# Mutating a minibinder against a bacterial SnoaL-like protein

The target is a bacterial SnoaL-like domain-containing protein. Its binding site combines strands, part of a helix and nearby loops, with hydrophobic side chains among polar and charged ones.

Target sequence: MSLEILEAKEAIREVIDMFSTLEIDVPAQMKYFTEDAHVMVHMGGKLVMDIKGRDELEKQFSAFTGGIKAAHHMNGQQVITIDGDTAVDVHYCRAALVTEEDGHDVVSDNYIRYTDKLVCVNGEWKISERDQHFVITKKQTL

Starting binder, 85 residues: MKKKKRKLFLVLVFENGEEELEAIRKIKEEAAAIQGQIVETEEELKKNLAAVGDLVKKYLPGYTFEVEPIFYMKAVFVVVNLKKK

Predicted starting complex, target first:
């Protein structure tokens, strides 16, 4: 593995981990996406979001996160394949999200698989496509 | 005392609509008041689901469809599954 490929993988890993570390700061997360990014979300095998464009992504994810009282994203393994100025990152994240339902705090505990396609633009890796699959979801009243 | 109201954010999505992107764009434009709307009662939700169905009938008369609400946290994903007649 060349030094150039090692540096690219490290940069991509940092993009993915920084996105998750920002938690629900959706405006701050947008810099990691291309302007024409395509984001899909699947739940129970069904497509539930199909978003084209960074502006629309910001709007829909900001609305989605508006009621979250606490969030914790823990990224797992990342499998990164580089092909010149493009890449694929497959990773998992466990996301715990707290909302209020009927006067009680409820945690949604989610096990999510991401398939991200990235492009290198002016020396920066950005997500051009993201496919999120909610593999396991459970809910618990706190 | 429990509240009957739920503040749910509506998100409209289409499955199997790849051949009908222009018609879907028109539906989404006309459903803009539905997309992102916060609904508080089951009656409001049913009205919005029916309105989506009416738009699909208007712009996609060659399709049968199902409108399925999928609830997650404070969102309702209104999934329209299209099938050619």

All structures and outcomes here are computed from models of the interface, not measured. Each design is made from, and compared with, the best so far, called the incumbent. Mutations always refer to the binder.

## Design 1: p.Glu68Leu/p.Tyr72Ser/p.Phe77Leu

In binder strand 3, Glu68 forms a salt bridge with target Lys46, while Tyr72 contacts target Met43, Phe64, Phe134 and Thr137 and hydrogen-bonds to Ser108 and Asn110. Binder Phe77, in strand 4, rests on target Met43, Val48 and Met49.

Checked in silico, this looks like a major downgrade. No reliable binding mode emerges. Lost aromatic packing and the lost charge pair are both possible causes.

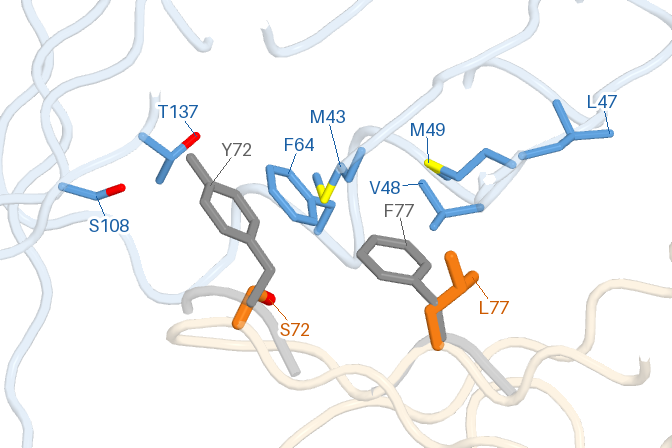
Mutations p.Tyr72Ser/p.Phe77Leu overlaid on the incumbent's pose, with old side chains gray, new ones orange, and target Met43, Leu47, Val48, Met49, Phe64, Ser108 and Thr137 blue. The close-ups each come from a single predicted structure, whose polar contacts are dashed; the text counts only contacts that most of the models share.

## Design 2: p.Tyr72Thr/p.Phe77Leu

The same two rings, both touching target Met43, are replaced while binder Glu68 stays. Predicted affinity falls sharply relative to the incumbent. The binder's placement is again uncertain, suggesting that at least one ring is needed.

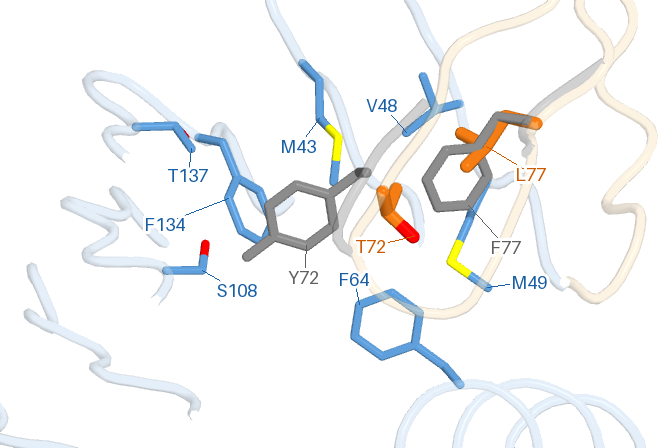
Mutations p.Tyr72Thr/p.Phe77Leu overlaid on the incumbent's pose, with target Met43, Val48, Met49, Phe64 and Phe134.

## Design 3: p.Ile70Val/p.Tyr72Phe/p.Lys74Asn

Binder Ile70, in strand 3, touches target Lys46 and Val48. Binder Lys74, in the following loop, contacts target Thr99 and hydrogen-bonds to the Glu100 backbone. The mutation at 72 removes only a hydroxyl.

With these changes, the modelled interaction is essentially undisturbed, and the starting design remains the incumbent. Val70 keeps target Val48, Asn74 only grazes the surface, and Phe72 retains most of the ring contacts without the hydrogen bonds. The ring probably matters more than its hydroxyl.

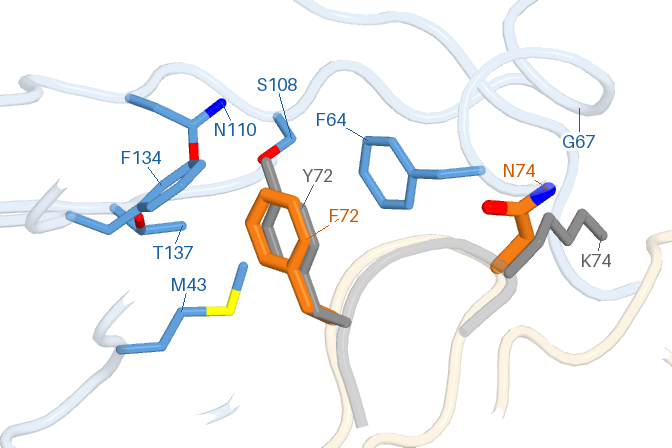
Mutations p.Tyr72Phe/p.Lys74Asn with target Met43, Phe64, Gly67, Asn110 and Phe134.

## Design 4: p.Met73Ala

Binder Met73 reaches from its loop to target Phe64, Ile68, Leu97 and Ser108. In a word, the prediction is worse, and by a wide margin. The complex cannot be modelled with confidence, probably because alanine's methyl group leaves this largely hydrophobic pocket unfilled.

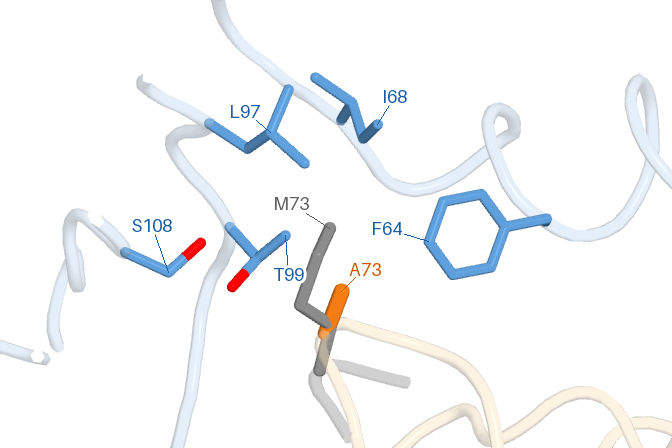
Mutation p.Met73Ala with target Phe64, Ile68, Leu97, Thr99 and Ser108.

## Design 5: p.Ile38Glu

Ile38, in binder strand 2, has no consistent contact with the target. In silico, the mutation looks like a large upgrade, and this design becomes the incumbent.

Glu38 has no lasting contact either. Elsewhere, binder Lys7 now touches target Ala63 and hydrogen-bonds to its backbone, binder Phe9 gains target Met49, and binder Val13 loses target Val48 and Met49. The binder may settle differently, but the contacts do not explain why.

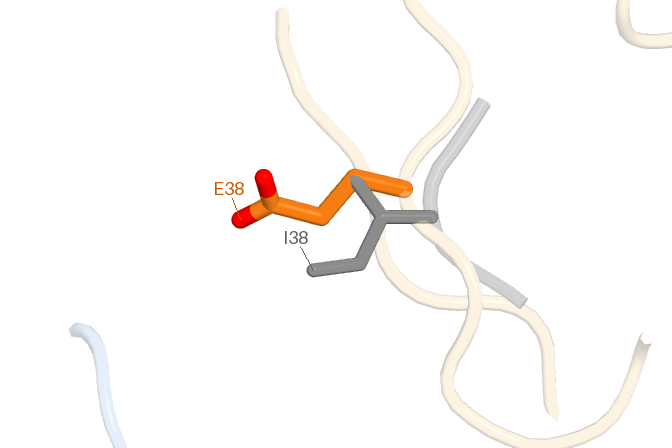
Mutation p.Ile38Glu, with no target residue near enough to draw.

## Design 6: p.Phe9Val/p.Met73Leu

Phe9, in binder strand 1, lies against target Met49, Gln60, Ala63 and Phe64. Binder Met73 now contacts target Ile68, Leu97 and Ser108.

Computed affinity drops far below the incumbent's, and no dependable pose is found. Valine may be too short to replace the ring, or branched leucine may fit poorly where flexible methionine sits.

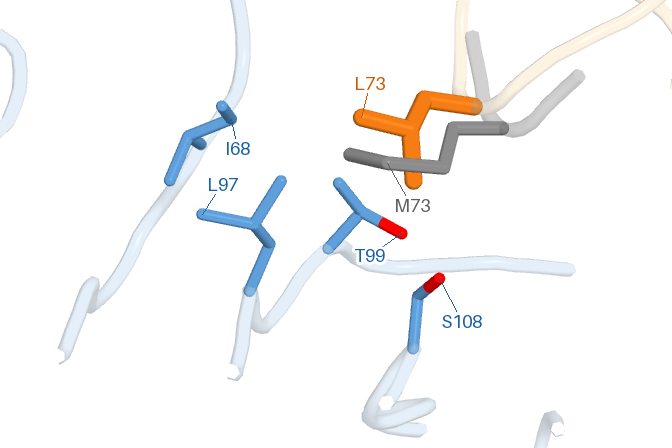
Mutation p.Met73Leu with target Ile68, Leu97, Thr99 and Ser108.

## Design 7: p.Lys4Thr/p.Phe9Tyr

Lys4, in the binder's N-terminal loop, forms a salt bridge with target Glu101, and binder Phe9 spans target Met49 and the helix. Owing to these mutations, the predicted interaction is undermined.

Thr4 touches target Glu101 without pairing charges. Tyr9 keeps target Met49 and Phe64 and hydrogen-bonds to the latter's backbone, but loses Gln60 and Ala63. Binder Phe77 also loses target Phe64, while binder Glu19 pairs with target Lys52 near the like-charged Asp50. The new polar contacts apparently do not repay the losses.

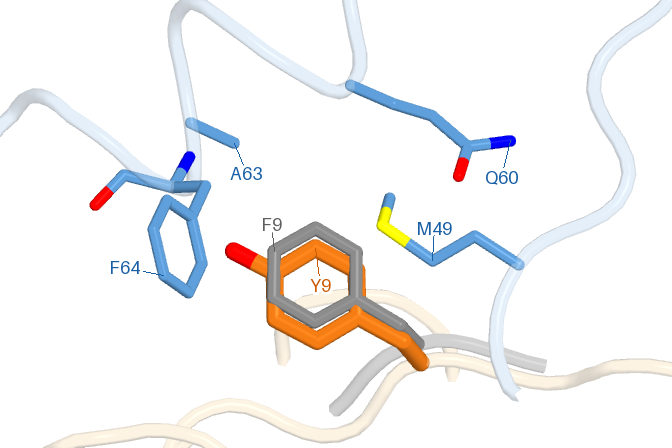
Mutation p.Phe9Tyr with target Met49, Gln60, Ala63 and Phe64.

## Design 8: p.Val11Phe/p.Lys28Asn/p.Met73Leu

Val11, in binder strand 1, sits against target Val48 and Met49. Lys28, in binder helix 1, brushes target Asp50, and binder Met73 occupies its pocket.

In short, the prediction is much worse, with no trustworthy pose. Leu73 is shared with design 6 and is therefore suspect, although crowding by Phe11 could also contribute.

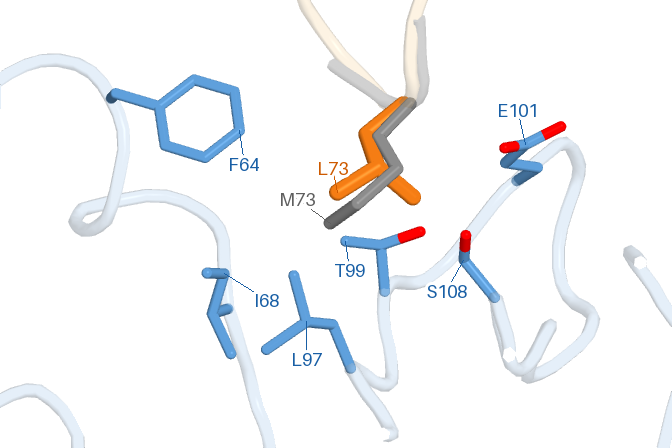
Mutation p.Met73Leu with target Phe64, Ile68, Leu97, Thr99, Glu101 and Ser108.

## Design 9: p.Lys4Trp/p.Met73Trp

Tryptophan replaces both binder Lys4, the partner of target Glu101, and binder Met73, beside target Ile68, Leu97 and Ser108. The computational check points to a severe downgrade.

Trp73 keeps those neighbors and adds target Phe64 and Thr99, but Trp4 finds no stable partner. Binder Lys7 loses its packing against target Ala63, and binder Phe9 loses target Gln60. The bulky ring at 73 may displace the binder: touching more residues need not mean fitting better.

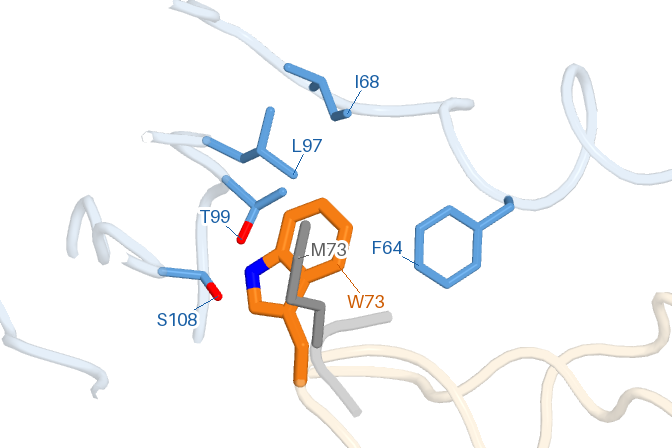
Mutation p.Met73Trp with target Phe64, Ile68, Leu97, Thr99 and Ser108.

## Design 10: p.Glu38Ile/p.Lys74Asn

Binder Glu38, outside the interface, reverts to isoleucine, and binder Lys74, which contacts target Thr99 and Glu100, becomes asparagine. Expected affinity decreases relative to the incumbent.

Asn74 hydrogen-bonds to the backbone of target Phe64, while the contacts that binder Lys7 and Phe9 gained in design 5 disappear. That reversal suggests position 38 is responsible.

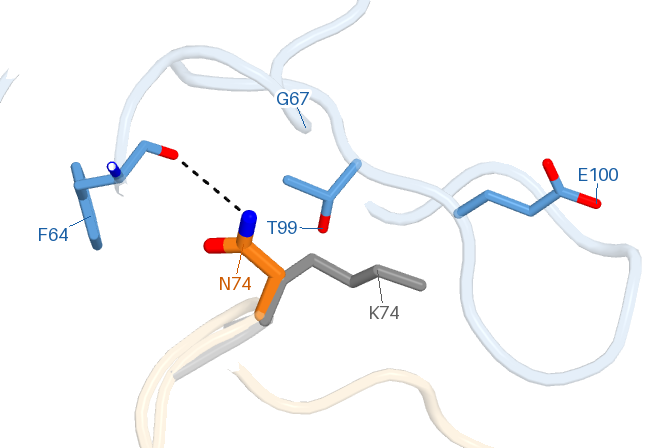
Mutation p.Lys74Asn with target Phe64, Gly67, Thr99 and Glu100.

## Design 11: p.Phe9Asp

Binder Phe9, which covers target Met49, Gln60, Ala63 and Phe64, now changes alone. As a result, the modelled interaction is badly undermined, leaving no credible pose. Aspartate probably both removes packing and places a charge, costly to bury, on a mostly nonpolar patch.

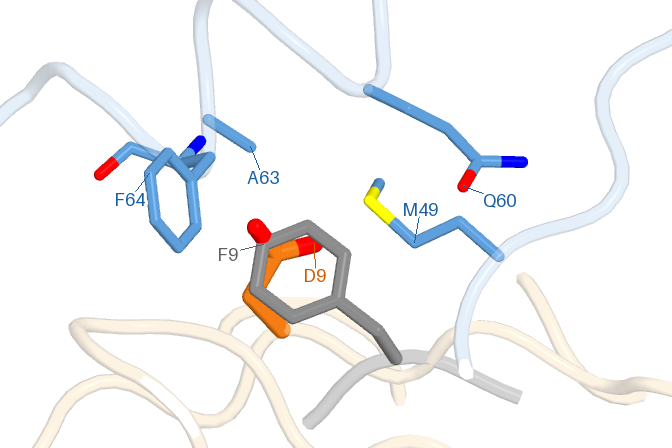
Mutation p.Phe9Asp overlaid on the incumbent's pose, with target Met49, Gln60, Ala63 and Phe64.

## Design 12: p.Val11Trp/p.Lys74Asn/p.Phe77Trp

Binder Val11 and Phe77 share target Val48 and Met49, and the ring also reaches target Met43 and Phe64. Binder Lys74 lies against target Thr99.

Summed up, the prediction is far worse. The binder cannot be placed reliably, plausibly because two tryptophans overfill the space along the same target strand.

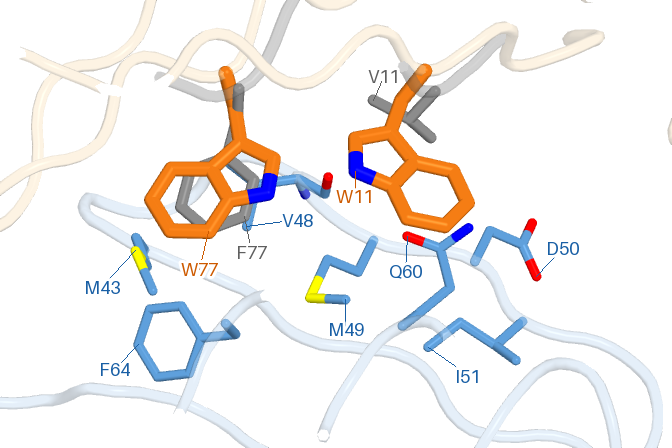
Mutations p.Val11Trp/p.Phe77Trp with target Met43, Val48, Met49 and Phe64.

## Design 13: p.Lys3Gly/p.Leu21Glu/p.Tyr72Phe

Lys3, near the binder's N terminus, skims target Asp102, and Leu21, in binder helix 1, has no regular target partner. Binder Tyr72 sits among target Met43, Phe64, Phe134 and Thr137, hydrogen-bonding to Ser108 and Asn110.

Checked in silico, this looks like an upgrade, and all three mutations carry forward. Gly3 and Glu21 make no persistent contacts, while Phe72 nestles against target Met43, Phe64, Asn110 and Phe134. The hydroxyl again seems dispensable, but no single mutation can be credited with the gain.

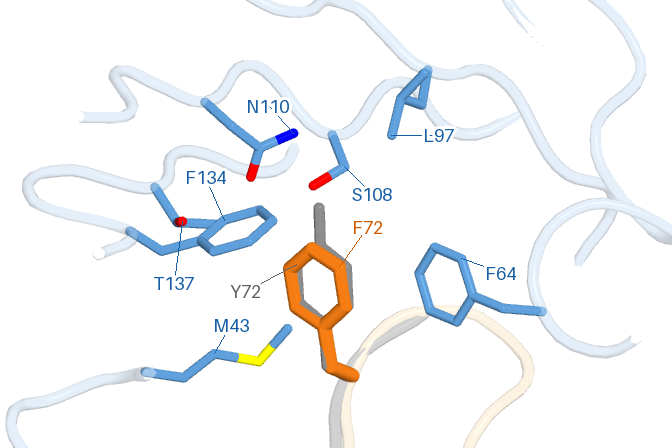
Mutation p.Tyr72Phe with target Met43, Phe64, Ser108, Asn110 and Phe134.

## Design 14: p.Lys2Gly/p.Val13Ala

Binder Lys2, in the N-terminal loop, has no stable contact, and Val13, in binder strand 1, touches target Leu47. Predicted affinity increases, making this the incumbent.

Gly2 remains unengaged and Ala13 only brushes target Leu47, which binder Val11 now reaches. A smaller residue at 13 may let the strands settle together, though it is not tested alone.

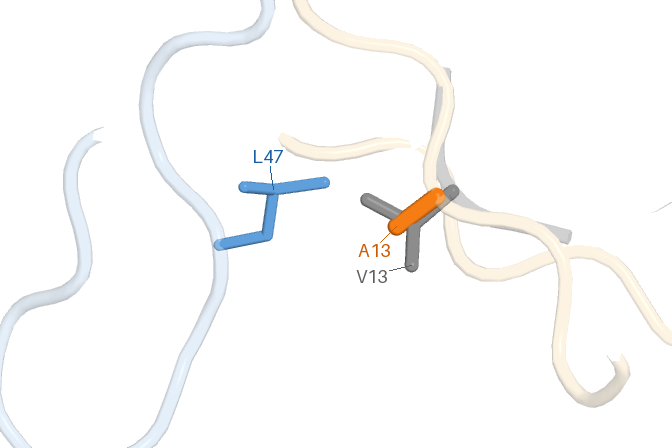
Mutation p.Val13Ala with target Leu47.

## Design 15: p.Gly36Phe

Gly36, in binder strand 2, has no side chain and no sustained target contact. Through this mutation, the computed interaction is reinforced, and the design becomes the incumbent.

Phe36 lies against target Gln60 and Ala63. Added packing on the helix probably explains the gain, which comes even though binder Arg6 now approaches the like-charged target Lys139.

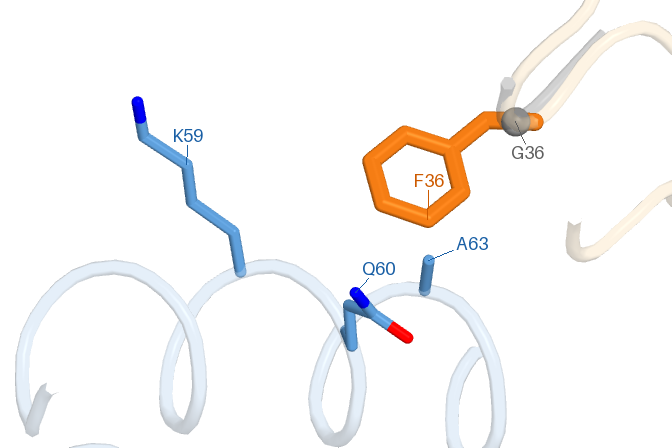
Mutation p.Gly36Phe with target Lys59, Gln60 and Ala63.

## Design 16: p.Lys74Asn

Binder Lys74, still touching target Thr99 and hydrogen-bonded to the Glu100 backbone, now changes alone. In a word, the prediction is neutral, and the incumbent stays. Asn74 keeps target Thr99 but loses the hydrogen bond, which apparently contributes little.

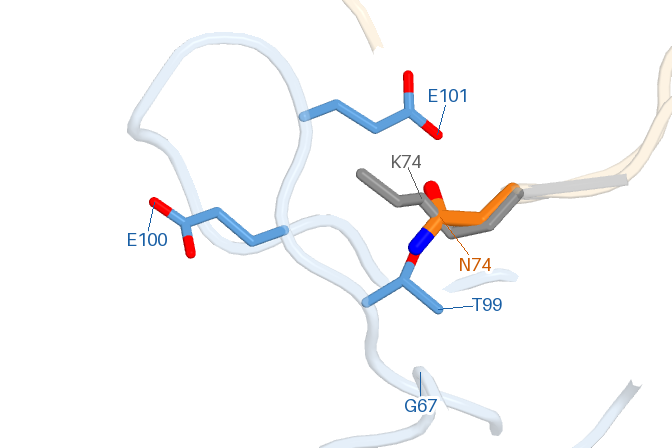
Mutation p.Lys74Asn with target Gly67, Thr99, Glu100 and Glu101.

## Design 17: p.Lys74Leu

The same lysine, beside target Thr99 and Glu100, gives way to a nonpolar residue. In silico this looks like a wash, so lysine is retained. Leu74 touches target Gly67 and Thr99 without the hydrogen bond, suggesting that this loop position accepts varied chemistry.

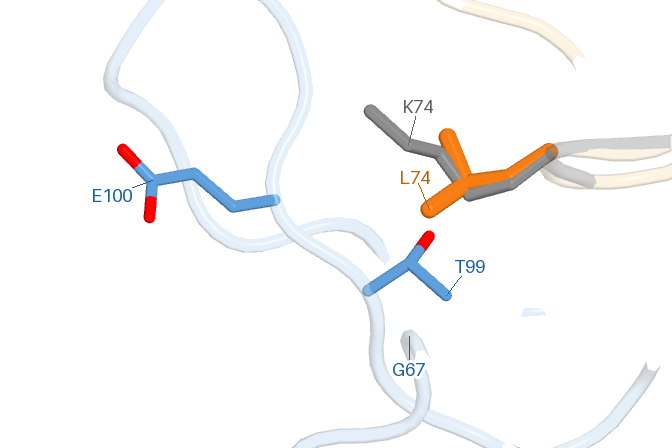
Mutation p.Lys74Leu with target Gly67, Thr99 and Glu100.

## Design 18: p.Val11Thr/p.Phe36Trp

Binder Val11 contacts target Leu47, Val48 and Met49, while binder Phe36 covers target Gln60 and Ala63. With the incumbent as reference, modelled affinity decreases.

Both positions keep their partners. Thr11 adds a hydrogen bond to the backbone of target Val48, and Trp36 adds target Lys59, so the contacts do not explain the decline. Burying a hydroxyl among nonpolar side chains is one possible cost.

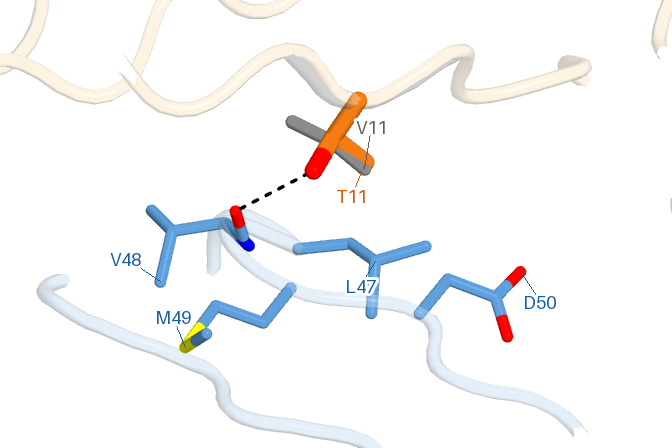
Mutation p.Val11Thr with target Leu47, Val48, Met49 and Asp50.

## The final design

Design 15 is the best overall, with a confidently modelled interface and predicted binding far better than at the start. It carries p.Lys2Gly/p.Lys3Gly/p.Val13Ala/p.Leu21Glu/p.Gly36Phe/p.Ile38Glu/p.Tyr72Phe.

Final sequence: MGGKKRKLFLVLAFENGEEEEEAIRKIKEEAAAIQFQEVETEEELKKNLAAVGDLVKKYLPGYTFEVEPIFFMKAVFVVVNLKKK

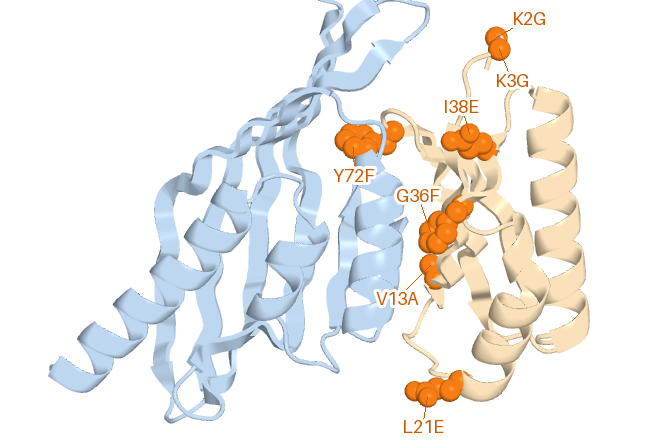
The final complex, with the target pale blue, the binder pale orange and side chains that differ from the start as orange spheres.

## What this target wants

The predictions favor a closely fitted hydrophobic interface. Single mutations support three binder residues: Met73 in the pocket formed by target Ile68, Leu97 and Ser108, Phe9 between target Met49 and the helix, and Phe36 against target Gln60 and Ala63. They also favor Glu38, which seems to act indirectly.

Combined mutations suggest an aromatic ring at binder position 72, with the hydroxyl optional, along with phenylalanine at 77, compact nonpolar valine at 11 and perhaps alanine at 13. Position 74 accepts lysine, asparagine or leucine. The salt bridges from binder Lys4 and Glu68 may help, but neither is tested alone.

The predictions disfavor alanine at 73 and aspartate at 9. With less certainty, they also argue against leucine or tryptophan at 73, valine or tyrosine at 9, small polar residues at 72, bulky or polar residues at 11, and leucine or tryptophan at 77. At these positions, matching the site's shape appears to matter more than adding bulk or hydrogen bonds.